Side-chain replacements in a minibinder against an SMI1/KNR4 family protein

The target is an SMI1/KNR4 family protein from Bacteroidota, possibly a single domain of a longer chain. Its sequence is: MEIPTDLRILYKWKNGQNMNCYDSFVNNSMFIPLNQALFDASELNMMIGTDFEIENWWNKNWIPIFQNGGGDSICYDVKGIFTGQKNQLIEFWHADNDRNIISGSLESFLTKLIDFDETKDNIDFDEFFRIRNIDGYPKRFIVE

The binder is an 87-residue helical miniprotein, which starts as: MEYYFDPSAQAKLMIFAIENGDSAMAELNRRLIARLRDKDPEVARRYDELRARGASDEELLAFLAEAVDGFGPEESEEVLEVLREAR

This is the structural model for those sequences.
């Protein structure tokens, strides 16, 4: 699988965060080295149609580039499931069937992180991303 | 959490890398190291040792990309300053 250009450029400069940085970005996530993200995706791909009986509980076109320590991730969605927007970012929750599209691109997602960090509002990252509509995102989807 | 002094600074570096590529990142890093000689001399010393050993631009980029995970407030301000200068 060919890695999209923006993701390749980012990973060439910074191949994730070191192992001491768990919980470094808001919402208990850290930027995952590419080899580890691809390995984790391959493990989840093996569960499609067995452990994952719901269609698109996981999807083979997702790369989990931000992960928390509990099995949830923010994925780079190469094919743009639900919307057709290739290279969008989608949330994967290991114990929940929400699959929200939180950004149309990696750069837009990073811009939202900056906006969140610089906002003086007294809300957390999840509230900010779920309730703030920026360029038509988030887009909520539920798999069942 | 001394590793992520400023999530905004980290995201701005990532955007800069995506938009500008390795050559611009290498120049940004050289400017950042010059600023860090006063504010984080240990990081600057390690960078200079790698360069003296003949480390490639790619290796020096990787070193500093990892080092920023440990930056505190003073180093983070220098990241923001060098990014402002690059605009």
């Amino acid at each position: 699988m060919e890695i999209p250009t923006d993701l390749r450029i980012l990973y060439k400069w910074k191949n994730g965060q070191n192992m001491n940085c768990y919980d470094s970005f808001v919402n208990n996530s850290m930027f995952i080295p590419l080899n580890q993200a691809l390995f984790d995706a391959s493990e989840l791909n093996m569960m499609i149609g067995t452990d994952f009986e719901i269609e698109n509980w996981w999807n083979k076109n997702w790369i989990p580039i931000f992960q928390n320590g509990g099995g949830d991730s923010i994925c780079y969605d190469v094919k743009g499931i639900f919307t057709g927007q290739k290279n969008q970012l989608i949330e994967f929750w290991h114990a929940d069937n929400d699959r929200n599209i939180i950004s149309g691109s990696l750069e837009s997602f990073l811009t939202k992180l900056i906006d969140f960090d610089e906002t003086k509002d007294n809300i957390d990252f999840d509230e900010f991303f779920r309730i703030r509509n920026i360029d038509g995102y988030p887009k909520r989807f539920i798999v069942e | 959490m001394e590793y992520y002094f400023d999530p905004s600074a980290q995201a701005k570096l990532m955007i800069f890398a995506i938009e500008n590529g390795d050559s611009a990142m290498a120049e940004l890093n050289r400017r950042l190291i010059a600023r860090l000689r006063d504010k984080d001399p240990e990081v600057a010393r390690r960078y200079d040792e790698l360069r003296a050993r003949g480390a490639s631009d790619e290796e020096l980029l990787a070193f500093l990309a990892e080092a920023v995970d440990g930056f505190g407030p003073e180093e983070s301000e220098e990241v923001l300053e060098v990014l402002r200068e690059a605009r």

The site on the target combines nonpolar helical residues (Ile9, Leu10, Trp13, Leu106, Leu110, Ile114) with the loop residues Phe25 and Phe31. Its polar features include Lys12, Lys14, the loop from Gln17 to Ser24, and the acidic Glu107, Asp117 and Glu118.

All structures and binding outcomes here are predictions, with no affinity measurements behind them. Each variant is compared with its parent, the best design up to that point.

What happens when E81R reverses a charge in the binder's fifth helix? Predicted binding is greatly reduced. Neither glutamate nor arginine makes a lasting contact with the target here. Elsewhere, binder Pro7 leaves target Asp117 and binder Ile18 leaves target Leu10, but the contacts do not explain so large a loss.

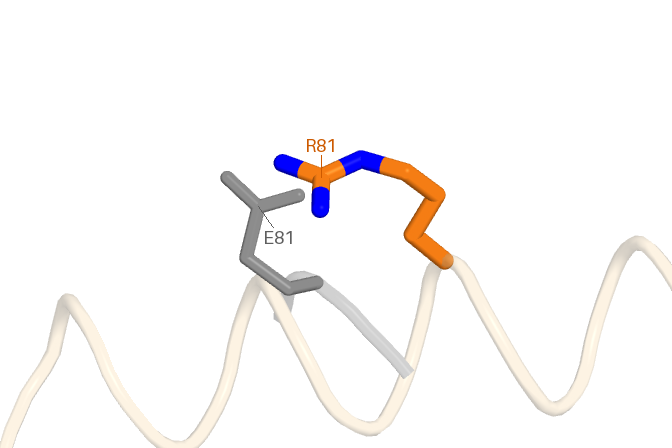
E81R, with no target residue near enough to draw; close-ups show the old side chain in gray, the new in orange and target residues in blue. These views use one predicted model apiece and draw its polar contacts as dashes; the discussion ignores those that don't recur across predictions.

How does M14A, in the binder's first helix, fare? It comes out far behind in the prediction. Met14 reaches into a nonpolar cluster formed by the target's Leu10, Phe25, Phe31 and Leu110, whereas alanine touches only target Trp13. A methyl group probably leaves empty the space that the long, flexible methionine fills.

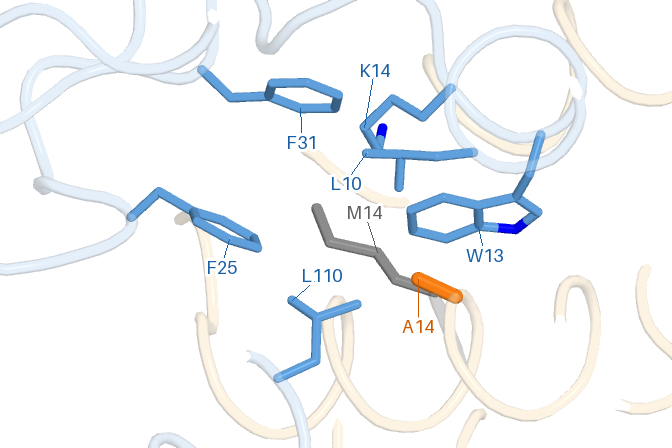
M14A with target Leu10, Trp13, Phe25, Phe31 and Leu110.

What about K12P in the first helix together with A65G in the fourth? Predicted binding is essentially unchanged, so the parent stays. Proline keeps the contact with target Ile114 but gives up the lysine's salt bridge to Glu118. Glycine loses alanine's packing against target Trp13 and Lys14 while retaining the backbone hydrogen bond to Lys14. Either both replacements matter little here or their effects cancel.

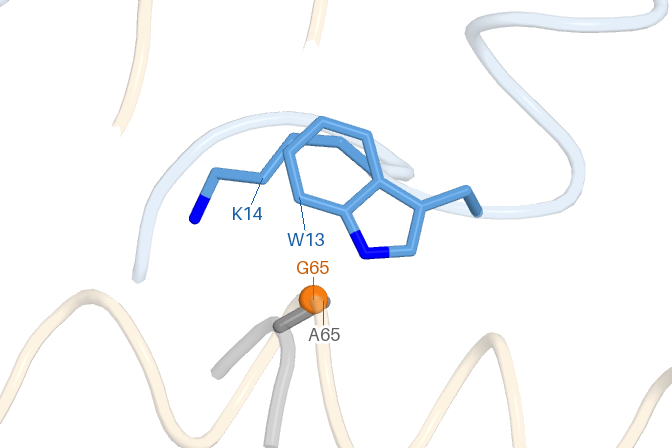
A65G beside target Trp13 and Lys14.

Does pairing V68T with D69E, both in the fourth helix, make a difference? Predicted binding falls sharply. Position 68 has no stable target contact as valine or threonine. Asp69, however, forms a salt bridge with target Lys14, hydrogen-bonds to the backbone of Asn18 and lies against Gln17 and Cys21, while glutamate merely grazes Asn18. The extra carbon may carry the charge out of register, though a contribution from V68T cannot be excluded.

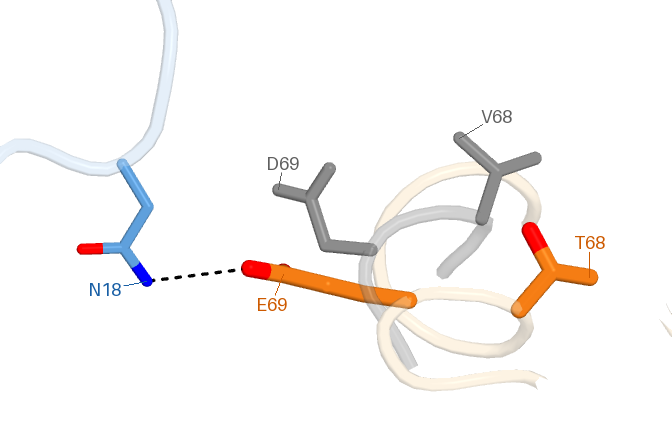
D69E and V68T near target Asn18, with the old binder laid onto the new pose.

How does the binder respond to I18T in the first helix plus D22Y in the second? The variant lands far behind in the prediction, with no reliable binding arrangement. In the parent, Ile18 rests against the target's Asp6, Leu10, Leu106 and Glu107, and Asp22 pairs with target Lys12. A more polar residue at 18 or a bulky ring at 22 could each be responsible.

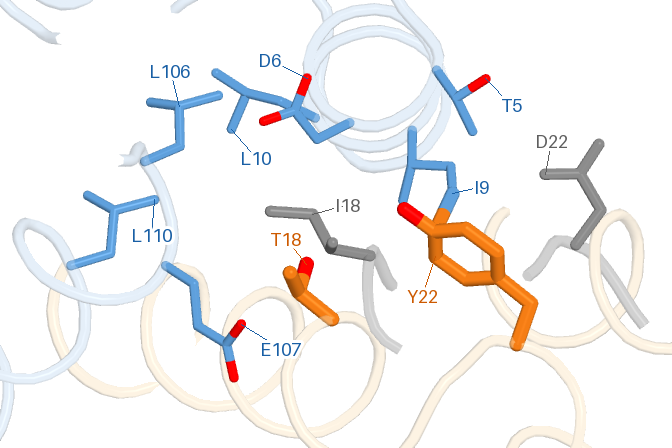
I18T and D22Y with target Asp6, Ile9, Leu10, Leu106, Glu107 and Leu110.

What does L61E do in the fourth helix? Predicted binding is reduced. Glutamate still lies against target Trp13, as leucine does, so the contact survives but its chemistry changes. A carboxylate is probably a poorer neighbor for the indole ring than a hydrocarbon side chain.

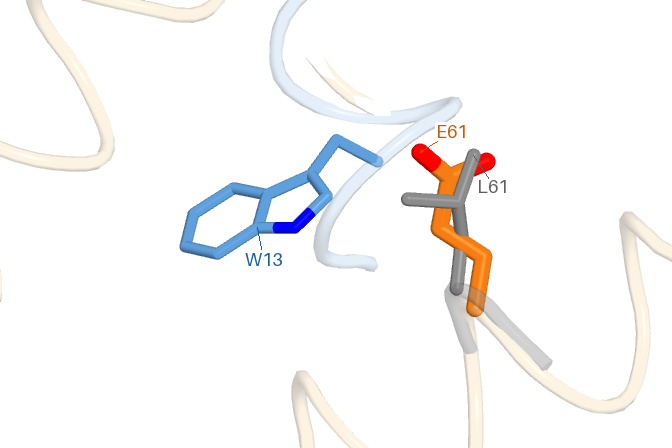
L61E next to target Trp13.

What comes of A17V in the first helix? Predicted binding is improved, and this variant becomes the parent. Alanine touches only target Trp13, while valine reaches Leu10 as well. Its added methyl groups seem to fill spare room on this nonpolar surface, outweighing the contact that binder Leu61 loses with Trp13.

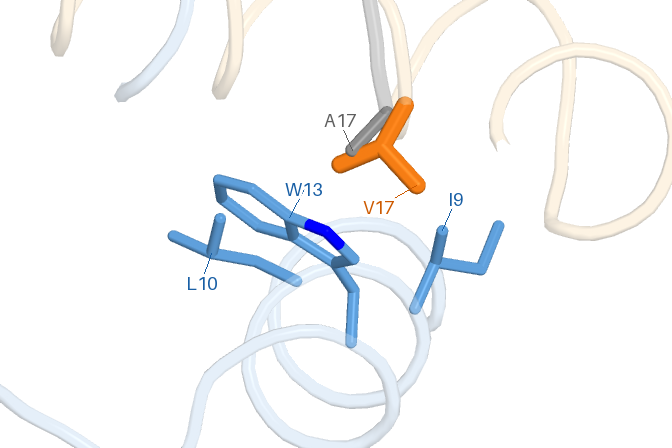
A17V with target Ile9, Leu10 and Trp13.

And L13Y, one turn earlier in the same helix? It trails the new parent by a wide margin in the prediction. Tyrosine meets target Trp13 just as leucine does, but the binder shifts, and its Met14 loses the target's Phe25 and Phe31. The larger ring may pry the helix away from that cluster.

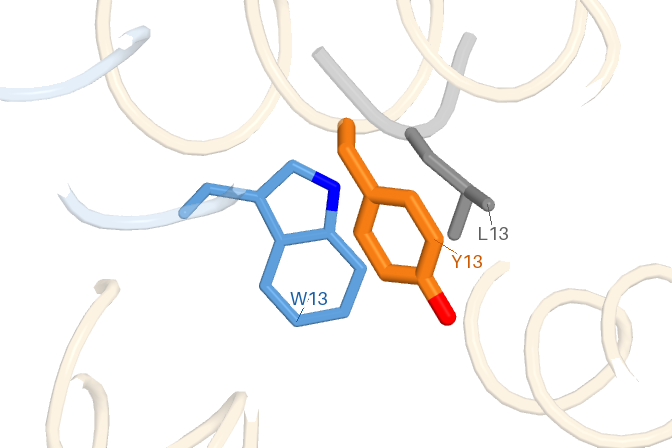
L13Y against target Trp13.

Where do S8Q in the first helix and M25Y in the second leave the design? Predicted binding is much reduced. Ser8 hydrogen-bonds to target Glu118 and, through its backbone, to Asp117; glutamine instead bonds to the backbone of Ile114. Tyr25 keeps methionine's contact with target Trp13 and adds packing on Lys12 and a hydrogen bond to the Ile9 backbone. The new contacts apparently do not compensate, but neither replacement can be singled out.

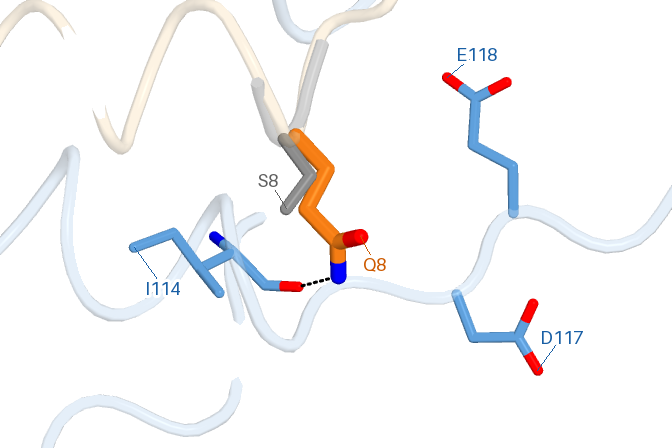
S8Q with target Ile114, Asp117 and Glu118.

What is the effect of D22N in the second helix? The variant comes out ahead in the prediction and is carried forward, along with Val17. Aspartate's salt bridge to target Lys12 disappears, but asparagine still lies against that lysine, touches Trp13 and hydrogen-bonds to the backbone of Ile9 and Trp13. Its amide can donate hydrogen bonds, which a carboxylate cannot, and that may be worth more here than the charge pair.

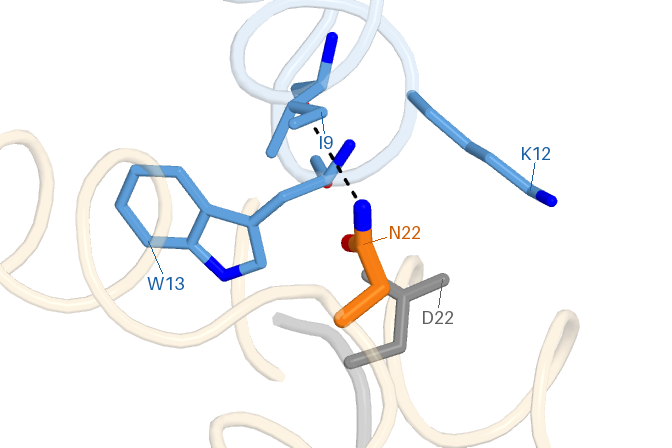
D22N with target Ile9, Lys12 and Trp13.

Does Y3F, in the binder's opening loop, change anything? Predicted binding stays about level, and the parent keeps Tyr3. Tyrosine rests on target Cys21, and phenylalanine on both Cys21 and Asn20. The hydroxyl appears to contribute little in this parent.

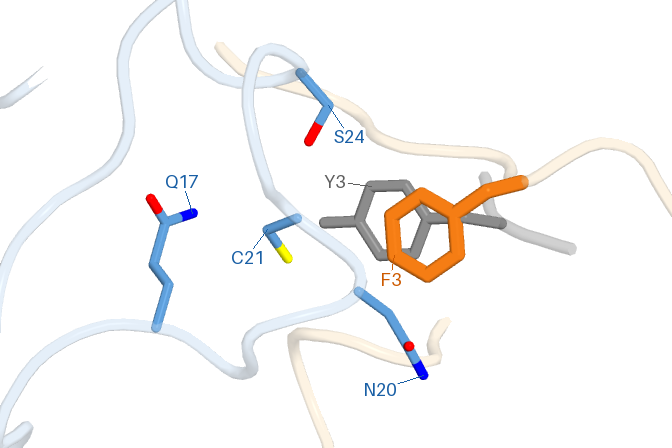
Y3F with target Gln17, Asn20, Cys21 and Ser24.

What happens with M14Y in the first helix? Predicted binding drops steeply, and the binder finds no dependable placement. The parent's methionine fits among target Leu10, Phe25, Phe31 and Leu110. Tyrosine is broader, stiffer and tipped with a hydroxyl, and presumably cannot adapt to that space.

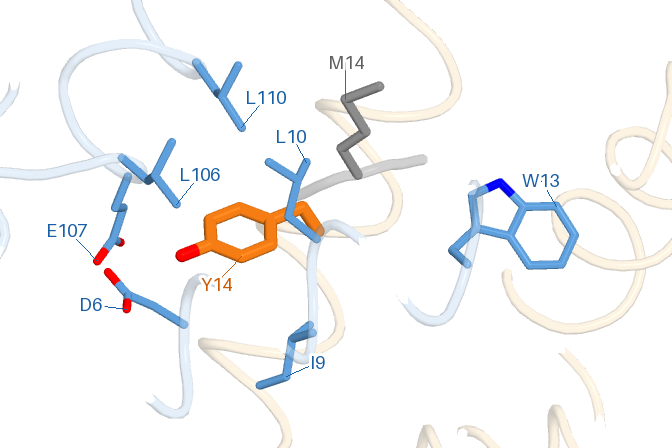
M14Y with target residues including Leu10, Trp13 and Leu110.

How does M14V fare at the same position? It finishes far behind in the prediction, also without a trustworthy model of the complex. Valine is nonpolar but short and branched near the backbone, so it probably cannot reach the target's phenylalanines. Taken with alanine and tyrosine, this suggests that the cluster needs methionine's length and flexibility as well as its nonpolar character.

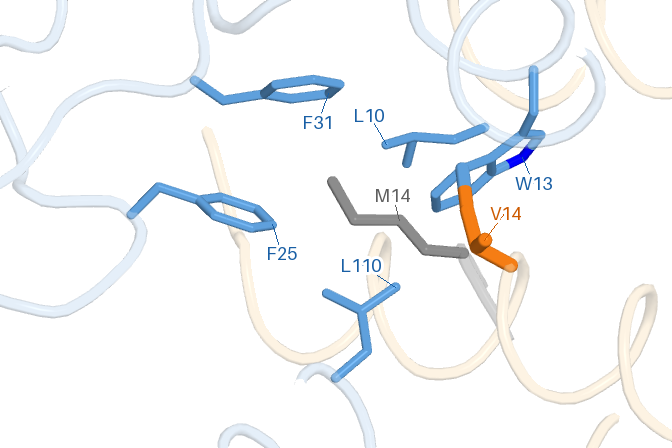
M14V with target Leu10, Trp13, Phe25, Phe31 and Leu110.

What follows from I18N in the first helix combined with L61W in the fourth? A large reduction in predicted binding, with the binder's position left uncertain. In the parent, Ile18 contacts target Leu106 and Leu61 only brushes Trp13. Both variants with a polar residue at 18 fare badly, which hints at a need for nonpolar packing, but each carries a second replacement, and here tryptophan could crowd the interface.

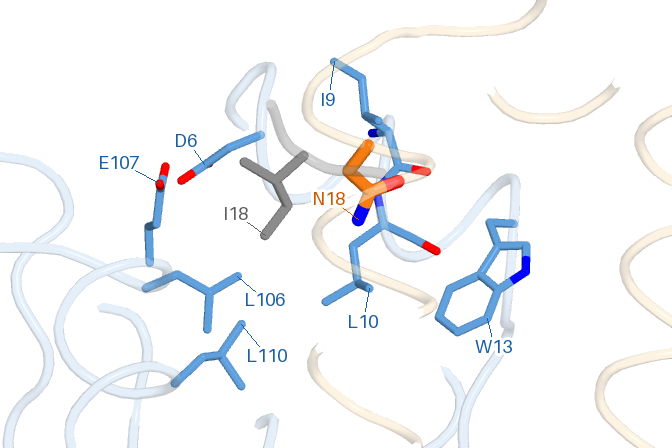
I18N near target Leu10, Leu106 and Leu110, with the variant laid onto the earlier design's pose.

What if S8A and L13A are made together in the first helix? Predicted binding is heavily reduced, and no convincing complex emerges. Alanine lacks the hydroxyl with which Ser8 can bond to target Glu118, and the bulk that Leu13 sets against target Trp13. Either loss, or both, could account for the result.

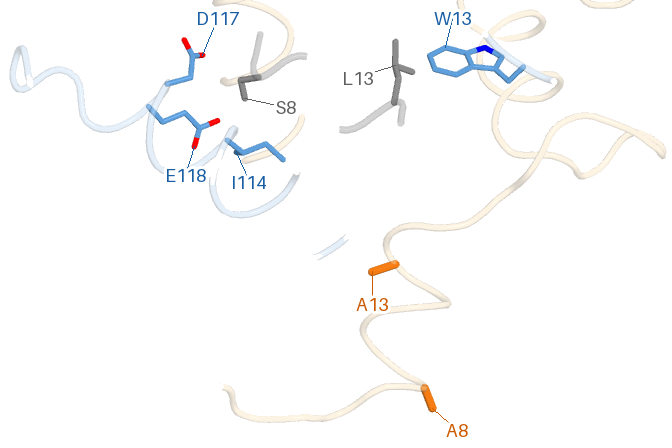
S8A and L13A with target Trp13, Ile114, Asp117 and Glu118, with the variant laid onto the earlier design's pose.

How does F5I in the opening loop fare alongside A65G in the fourth helix? Predicted binding is improved, and both replacements enter the parent. Phe5 lies against the target's Gln17, Ser24 and Phe25; isoleucine keeps Phe25, moves onto Cys21 and Asp23, and makes a backbone hydrogen bond to Asp23. Gly65 again sheds alanine's packing but holds the backbone bond to target Lys14. Binder Tyr3 gains a hydrogen bond to target Asn18 and binder Met14 reaches Lys14, although binder Asn22 lets go of Trp13. This comparison alone cannot divide the credit.

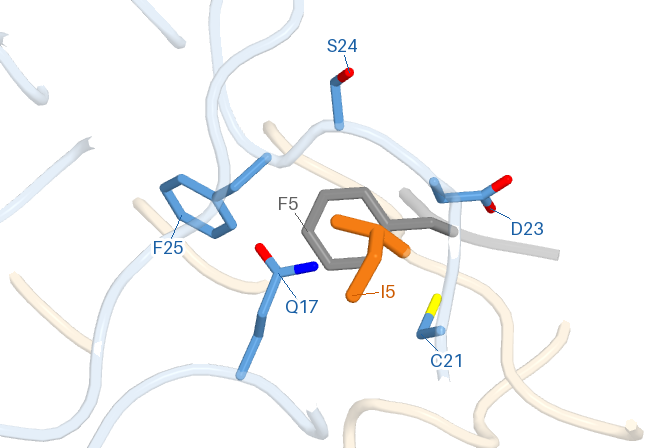
F5I with target Gln17, Cys21, Asp23, Ser24 and Phe25.

What does G65A do, restoring alanine while Ile5 stays? The variant falls behind in the prediction, so Gly65 is kept. Alanine regains its packing on target Trp13 and Lys14, but binder Met14 loses Lys14, and binder Val17 and Asn22 lose their packing on target Ile9. Glycine therefore helps in this setting, perhaps by letting the helices settle more closely. Its earlier pairing with K12P shows no net gain, so the benefit may depend on the rest of the binder.

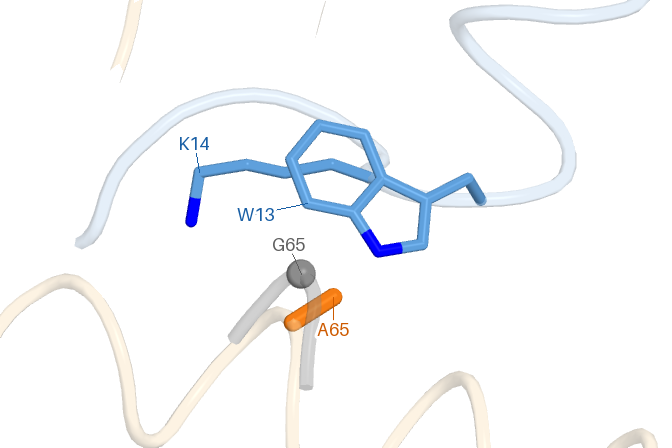
G65A beside target Trp13 and Lys14.

The best design overall carries F5I, A17V, D22N and A65G. It comes out far ahead of the start in the prediction, with a confidently modelled interface. Its sequence is: MEYYIDPSAQAKLMIFVIENGNSAMAELNRRLIARLRDKDPEVARRYDELRARGASDEELLAFLGEAVDGFGPEESEEVLEVLREAR

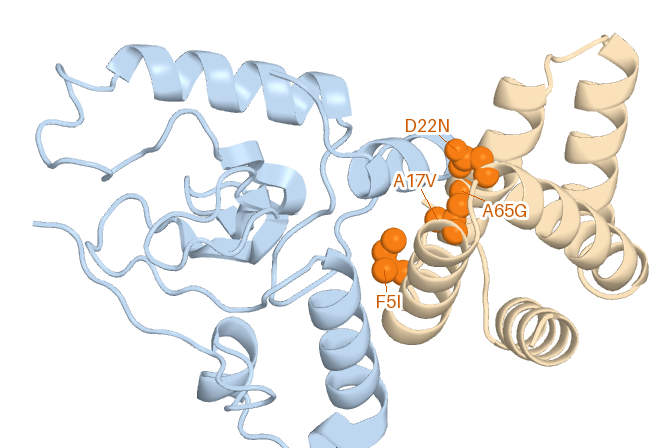
The final complex, with the target in pale blue, the binder in pale orange and side chains that differ from the start as orange spheres.

So what does this target want from a binder? The predictions favor a closely fitted nonpolar face on the first helix: flexible Met14 among the target's Leu10, Phe25, Phe31 and Leu110, Val17 against Ile9, Leu10 and Trp13, and Leu13 beside Trp13. They also prefer leucine to glutamate at binder position 61, asparagine at 22 to bond with the target's backbone, and glycine at 65 in the company of Ile5. Less certainly, since the evidence comes from paired replacements, they favor nonpolar Ile18 against target Leu106, small polar Ser8 by Asp117 and Glu118, and short acidic Asp69 by Lys14 and Asn18.

Binder position 3 accepts tyrosine or phenylalanine. The changes to avoid, by these predictions, are a short or aromatic residue at 14, tyrosine at 13, an acid at 61 and, for reasons the contacts do not reveal, arginine at 81.